# Nanobody substitutions against a bacterial endonuclease

The target is a bacterial endonuclease, or possibly one domain of it.

Target sequence: MSWFVYILECRNQSLYTGMTNDLEKRVNLHRNGKAAAYTRSFGVTGLVYSEACATKSKALKREAQIKK

The site spans strand residues from I7 to T17 and from T45 to S50, a helical stretch including Q65 and I66, and the terminal K68. The binder is a 122-residue nanobody, numbered sequentially rather than by an antibody scheme.

Starting sequence: QVQLQESGGGLVQAGGSLRLSCAASGSLSNVLMYGWYRQAPGKEREFVATIASSGSTNYADSVKGRFTISRDNAKNTVYLQMNSLKPEDTAVYYCAVFLLDDDGGGHLRRYWGQGTQVTVSS

Predicted structure:
Amino acid sequence: MSWFVYILECRNQSLYTGMTNDLEKRVNLHRNGKAAAYTRSFGVTGLVYSEACATKSKALKREAQIKK
Amino acid sequence: QVQLQESGGGLVQAGGSLRLSCAASGSLSNVLMYGWYRQAPGKEREFVATIASSGSTNYADSVKGRFTISRDNAKNTVYLQMNSLKPEDTAVYYCAVFLLDDDGGGHLRRYWGQGTQVTVSS
Repeated sequence: MSWFVYILECRNQSLYTGMTNDLEKRVNLHRNGKAAAYTRSFGVTGLVYSEACATKSKALKREAQIKK
Repeated sequence: QVQLQESGGGLVQAGGSLRLSCAASGSLSNVLMYGWYRQAPGKEREFVATIASSGSTNYADSVKGRFTISRDNAKNTVYLQMNSLKPEDTAVYYCAVFLLDDDGGGHLRRYWGQGTQVTVSS
């Protein structure tokens, strides 16, 4: 089972960073406004980055690094 | 401390092709990805394509199958091959680089080039 860290571009030109074990499903939830209040409020224009991580722990660390 | 210089823009007829280049220089440690964005008159800048350090690519739906992003790692240069151009592709195209600052106060930073004009006539 692979974990992913990803970045979405939002319509207000901001970026949203998240992690998931099912990238396609999670991105589709964001596109449909069913994943987070932030991406629902601003809208998703696209997936701009993804990175596979071998474990959940590595994905959590990587997400935190990217998020600041 | 990061400099991005776009080139390759111009006037082209619909159905034509252009190849954009972006040369990156300066403090390029911890690059996460490069990207191309575009801004048409009266519109917001929009995502076009990105290429991660791993080589993974992502595209906006409006350009999939027509545009290809690539890079030359040795030259810190990223390219956008644009085929089957349409008048709606007319915009200023901007190169971007995304750096991860890892010095404790860091965050994802996005740097922009000055842009190159692409005009697609009908």

All structures and binding changes here are computational predictions, not experimental observations. Each mutant is built on and compared with the baseline, the best design so far.

## L32N

L32N ranks far lower, and the starting design remains the baseline. In CDR1, the binder's L32 rests against target Y49, whereas the asparagine mutant has no reliable pose. A polar amide is probably a poor replacement for leucine against this aromatic ring.

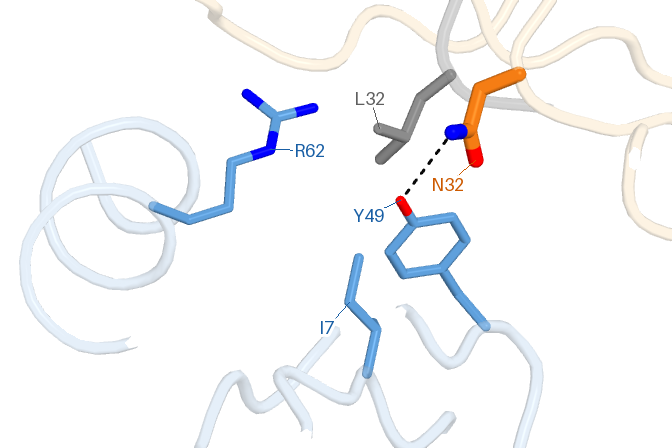
L32N near target I7, Y49 and R62, with the old side chain gray, the new one orange and target residues blue. These views use one predicted model apiece and draw its polar contacts as dashes; only those that persist from model to model count as bonds in the text.

## F98G + R110Y

Predicted affinity falls with F98G + R110Y, so neither is kept. Both CDR3 residues originally touch target L15, and R110 also forms a salt bridge with target E9 and a hydrogen bond to the Q13 backbone. Glycine makes no stable contact, and tyrosine retains only the L15 packing. Lost nonpolar surface, lost charge pairing or both could be responsible.

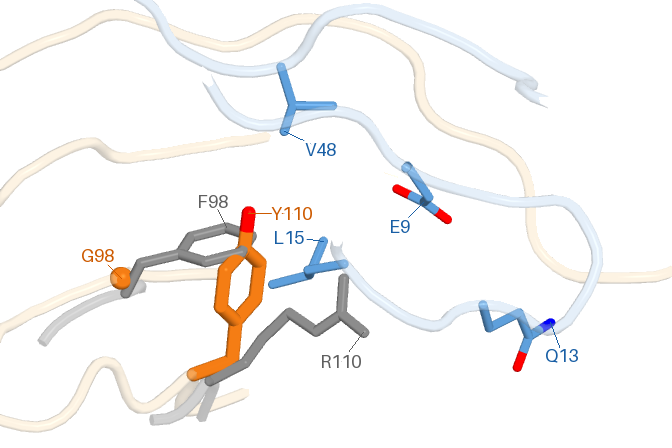
F98G + R110Y with target E9, Q13, L15 and V48.

## N58M + F98V

N58M + F98V ranks higher and becomes the baseline. In CDR2, N58 touches target L47 and V48, and the longer, nonpolar methionine extends that reach to Y49 and S50. Valine preserves the contact with target L15. Binder L108 also settles against target I7 and L15, while binder H107 leaves K68. Wider strand coverage is a plausible benefit, though the two substitutions are not tested separately.

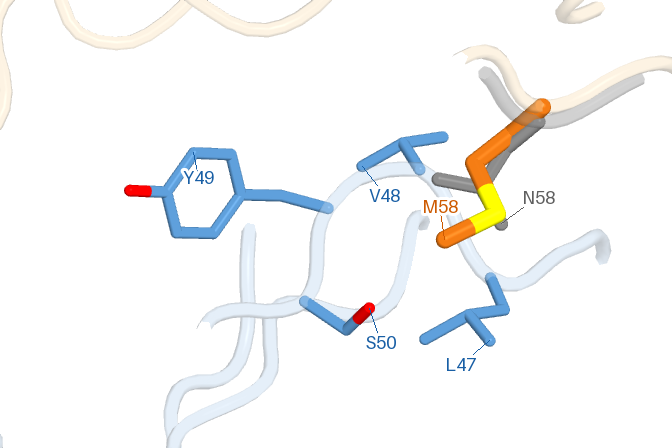
N58M beside target L47, V48, Y49 and S50.

## V98P

With V98P, predicted affinity falls sharply, and valine stays. The binder's V98 lies against target L15, but no dependable pose emerges with proline. Proline restricts the backbone and lacks an amide hydrogen, so it may distort the base of CDR3.

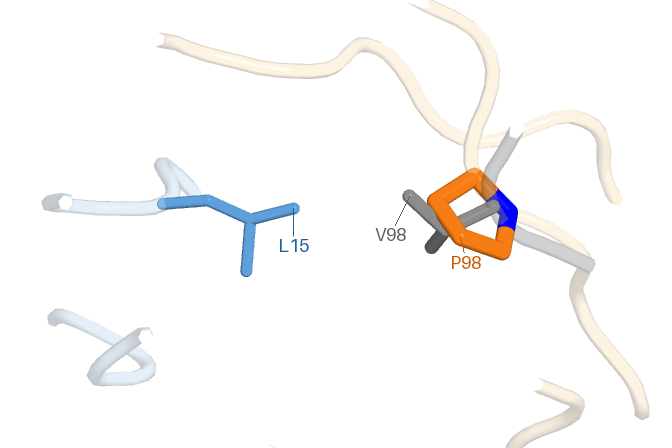
V98P near target L15, with the mutant laid onto the baseline pose.

## A52I

A52I ranks much lower and is dropped. Alanine and isoleucine at this CDR2 position both contact target Y49, but binder M58 loses touch with target S50. The bulkier, branched side chain may crowd a space that suits a methyl group, although the contact changes alone hardly explain so large a fall.

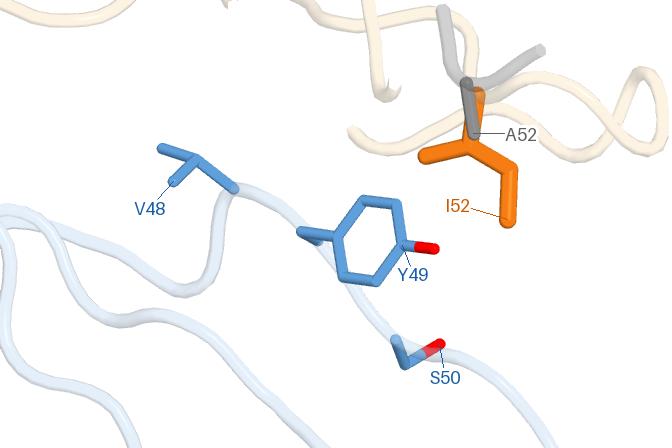
A52I beside target V48, Y49 and S50.

## L100T + G106K

L100T + G106K brings a large fall in predicted affinity, leaving the baseline unchanged. In CDR3, L100 packs against target Q65 and I66, while the shorter, more polar threonine holds no lasting contact. G106 only grazes the target, and K106 makes backbone-to-backbone hydrogen bonds with Q65 and K68. Binder L108 comes away from target I7 and L15. The new bonds apparently cannot offset the lost packing, but neither substitution can be singled out.

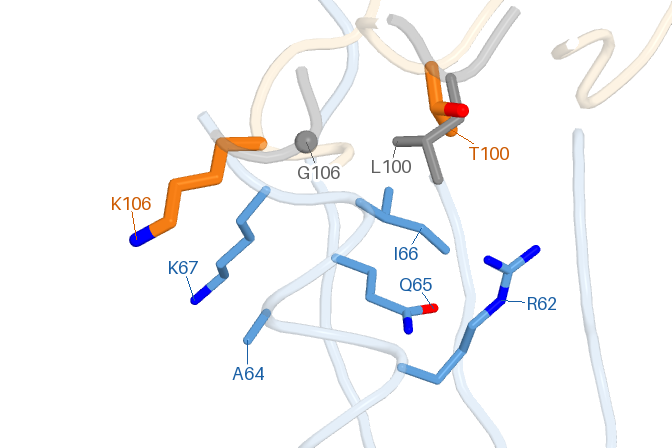
L100T + G106K with target R62, A64, Q65, I66 and K67.

## G106D

G106D ranks about level with the baseline and is not adopted. Aspartate packs against target Q65, which glycine merely brushes. Binder L32 picks up target I66, and binder H107 returns to K68. These additions bring no clear benefit, suggesting that position 106 lies at a tolerant edge of the interface.

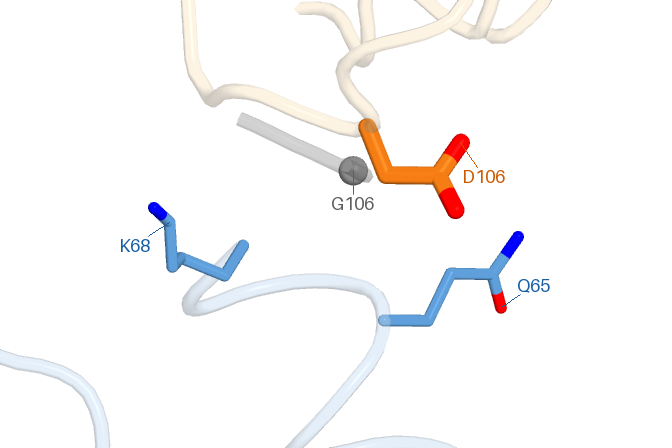
G106D near target Q65 and K68.

## M58Y

Predicted affinity rises with M58Y, making this mutant the baseline. Like methionine, tyrosine lies along target L47, V48 and Y49, but it also hydrogen-bonds to both the backbone and side chain of target S50. Binder F47 gains contact with target E9, and binder H107 with K68. A broad ring tipped with a hydroxyl seems well matched to a nonpolar stretch ending in a serine.

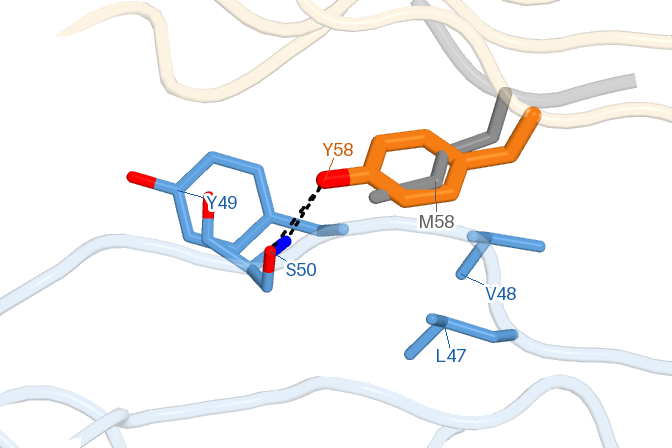
M58Y along target L47, V48, Y49 and S50.

## V98L + G106Y

V98L + G106Y leaves predicted affinity essentially unchanged, so the baseline stands. Leucine touches target L15 as valine does, and tyrosine turns a glancing contact with target Q65 into packing. Binder L32 gains target I66, but binder H107 loses K68 and L108 loses L15. Both positions appear to accept larger residues, unless opposing effects cancel.

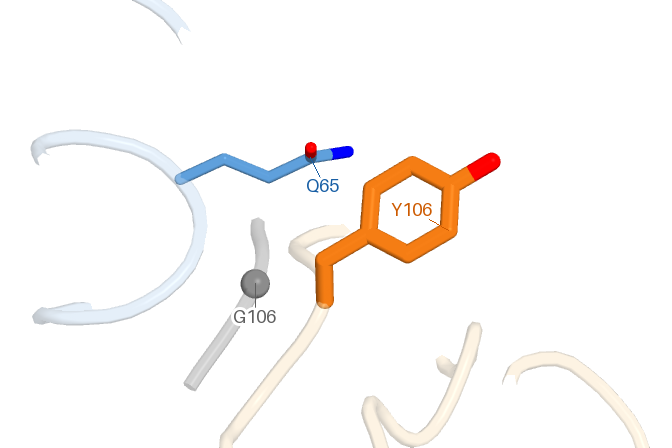
G106Y next to target Q65.

## Y58S + H107F

Y58S + H107F ranks far lower and is set aside. Serine gives up tyrosine's strand packing and its bonds to target S50, making only a hydrogen bond to the target L47 backbone. In CDR3, phenylalanine touches target K68 just as histidine does. The contacts point toward position 58 as the likelier cause, though H107F may contribute.

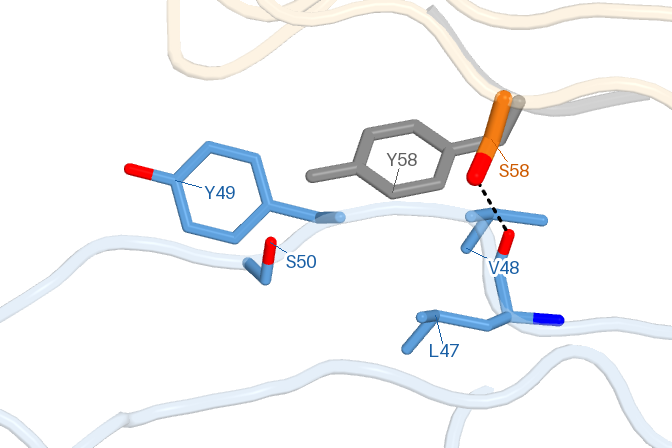
Y58S beside target L47, V48, Y49 and S50.

## Y58Q

Y58Q ranks lower, so tyrosine is retained. Glutamine still packs against target L47 and V48 but no longer engages Y49 or S50, and binder F47 loses target E9. This footprint resembles that of the original asparagine, which suggests that a polar amide covers the strand less well than a large, mostly nonpolar side chain.

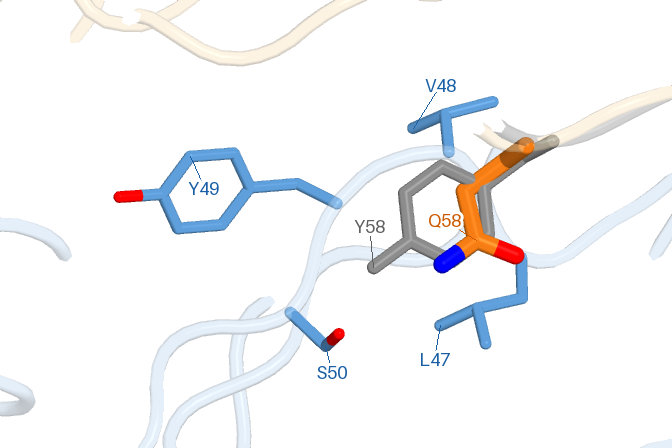
Y58Q beside target L47, V48, Y49 and S50.

## M33F + L108R

M33F + L108R ranks higher, and both substitutions enter the baseline. In CDR1, phenylalanine keeps methionine's contacts with target V48 and Y49, now through an aromatic ring. In CDR3, L108 packs against target I7, L15 and I66. Arginine retains the L15 packing and hydrogen-bonds to target T17 and the backbones of L15 and I66, while its own backbone bonds to that of K68.

Binder G105 also gains a backbone hydrogen bond to target K68, and binder L32 reaches I66. Arginine's long stem and polar tip plausibly suit this mixed surface, but its contribution cannot be separated from phenylalanine's.

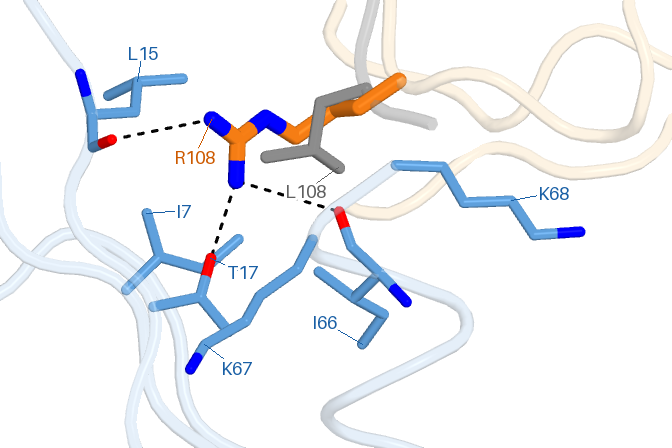
L108R among target I7, L15, T17, I66, K67 and K68.

## L32R

Predicted affinity falls steeply with L32R, which is discarded. The binder's L32 now touches both target Y49 and I66, and arginine leaves the complex without a credible pose. Together with L32N, this suggests that the spot needs a nonpolar side chain and accepts neither an amide nor a positive charge.

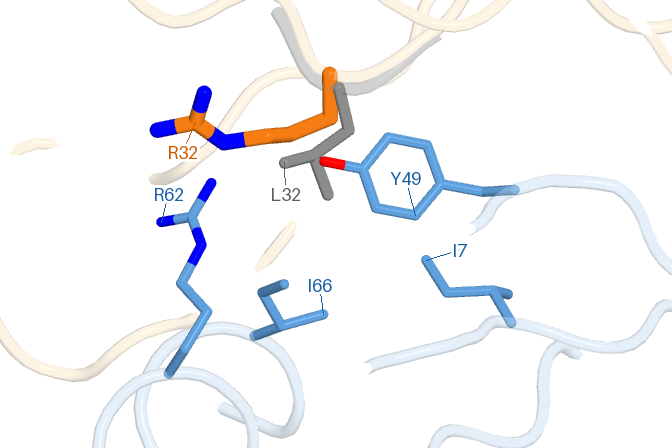
L32R near target I7, Y49, R62 and I66, with the mutant laid onto the baseline pose.

## Y58L + R108Q

Y58L + R108Q ranks about the same and does not replace the baseline. Leucine covers target L47, V48 and Y49 without bonding to S50. Glutamine keeps the hydrogen bonds to the target I66 and K68 backbones but loses L15 and T17, and binder F47 leaves target E9. The contacts do not explain why these losses cost so little. Strand coverage and the remaining backbone bonds may be enough.

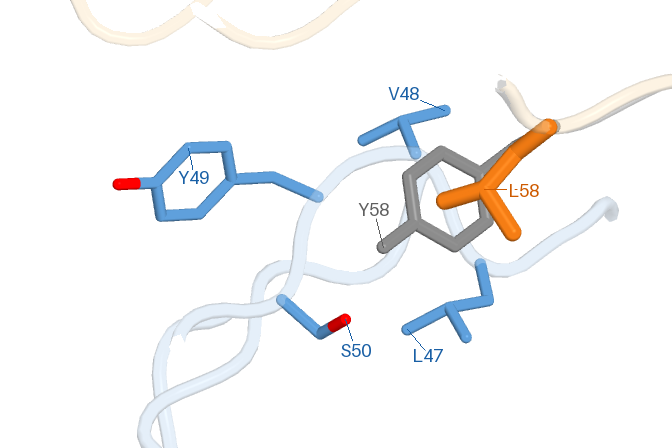
Y58L along target L47, V48, Y49 and S50.

## F33Y + L100W

For F33Y + L100W, predicted affinity falls, and the baseline holds. Tyrosine keeps phenylalanine's contacts with target V48 and Y49. Tryptophan keeps leucine's contacts with target Q65 and I66, adding a hydrogen bond to the Q65 backbone. However, binder V98 loses target L15, and binder G105 loses its bond to K68. The larger ring may displace CDR3, or the added hydroxyl may sit poorly against a nonpolar patch.

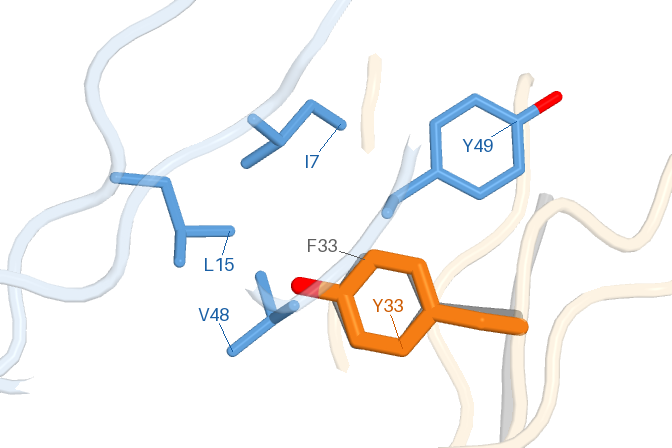
F33Y with target I7, L15, V48 and Y49.

## T50L

T50L ranks lower and is not carried forward. In CDR2, the binder's T50 both packs against target V48 and hydrogen-bonds to its backbone. Leucine touches target V48 and E9 but cannot supply that bond, and the pose shifts. Binder F33 trades target Y49 for E9 and L15, and binder Y37 gains Q13, while binder L32 loses I66 and F47 loses E9. Threonine's small size and hydroxyl probably help align the nanobody on the strand.

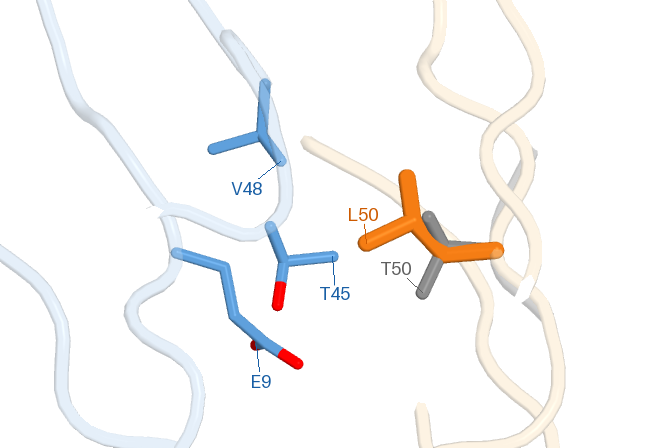
T50L near target E9, T45 and V48, with the old binder laid onto the new pose.

## The best design

The best design is the baseline reached with M33F + L108R, carrying M33F + N58Y + F98V + L108R relative to the start. It ranks far higher than the starting nanobody, and its interface is predicted with confidence.

Final sequence: QVQLQESGGGLVQAGGSLRLSCAASGSLSNVLFYGWYRQAPGKEREFVATIASSGSTYYADSVKGRFTISRDNAKNTVYLQMNSLKPEDTAVYYCAVVLLDDDGGGHRRRYWGQGTQVTVSS

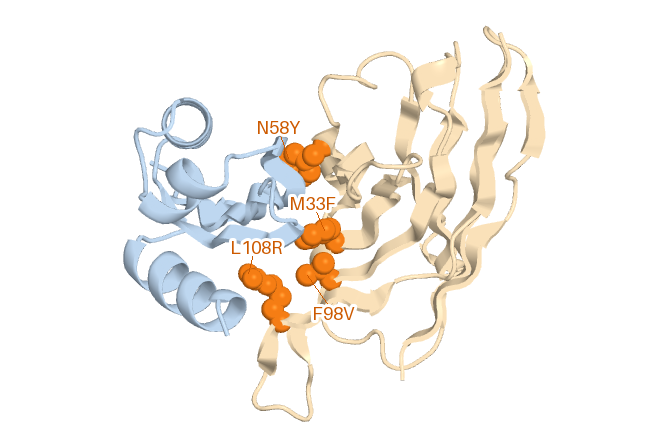
The final complex, with the target pale blue, the binder pale orange and side chains that differ from the start as orange spheres.

## What this target wants from a binder

The predictions favor close, largely nonpolar coverage of the target strand from L47 to S50. On the binder, that means leucine at 32, phenylalanine or methionine at 33, a small alanine at 52 and threonine at 50 to bond with the target V48 backbone. Position 58 favors a sizable hydrophobic or aromatic side chain. Tyrosine outranks methionine and glutamine there, though its bonds to target S50 may be dispensable.

In CDR3, the favored designs place a hydrophobic residue at 98 against target L15 and leucine at 100 against Q65 and I66. Arginine at 108, or possibly glutamine, bonds to the backbone at the target's C-terminal end. They also retain the binder's R110 salt bridge to target E9, supported by framework Y37 and F47, which are never varied. Aspartate or tyrosine at 106 offers no clear gain.

The predictions disfavor polar or charged residues at binder position 32, added bulk at 52, leucine at 50, short polar residues at 58 and proline at 98. F98G, R110Y, L100T, G106K, H107F, F33Y and L100W appear only in lower-ranking pairs, so each warrants caution rather than individual blame.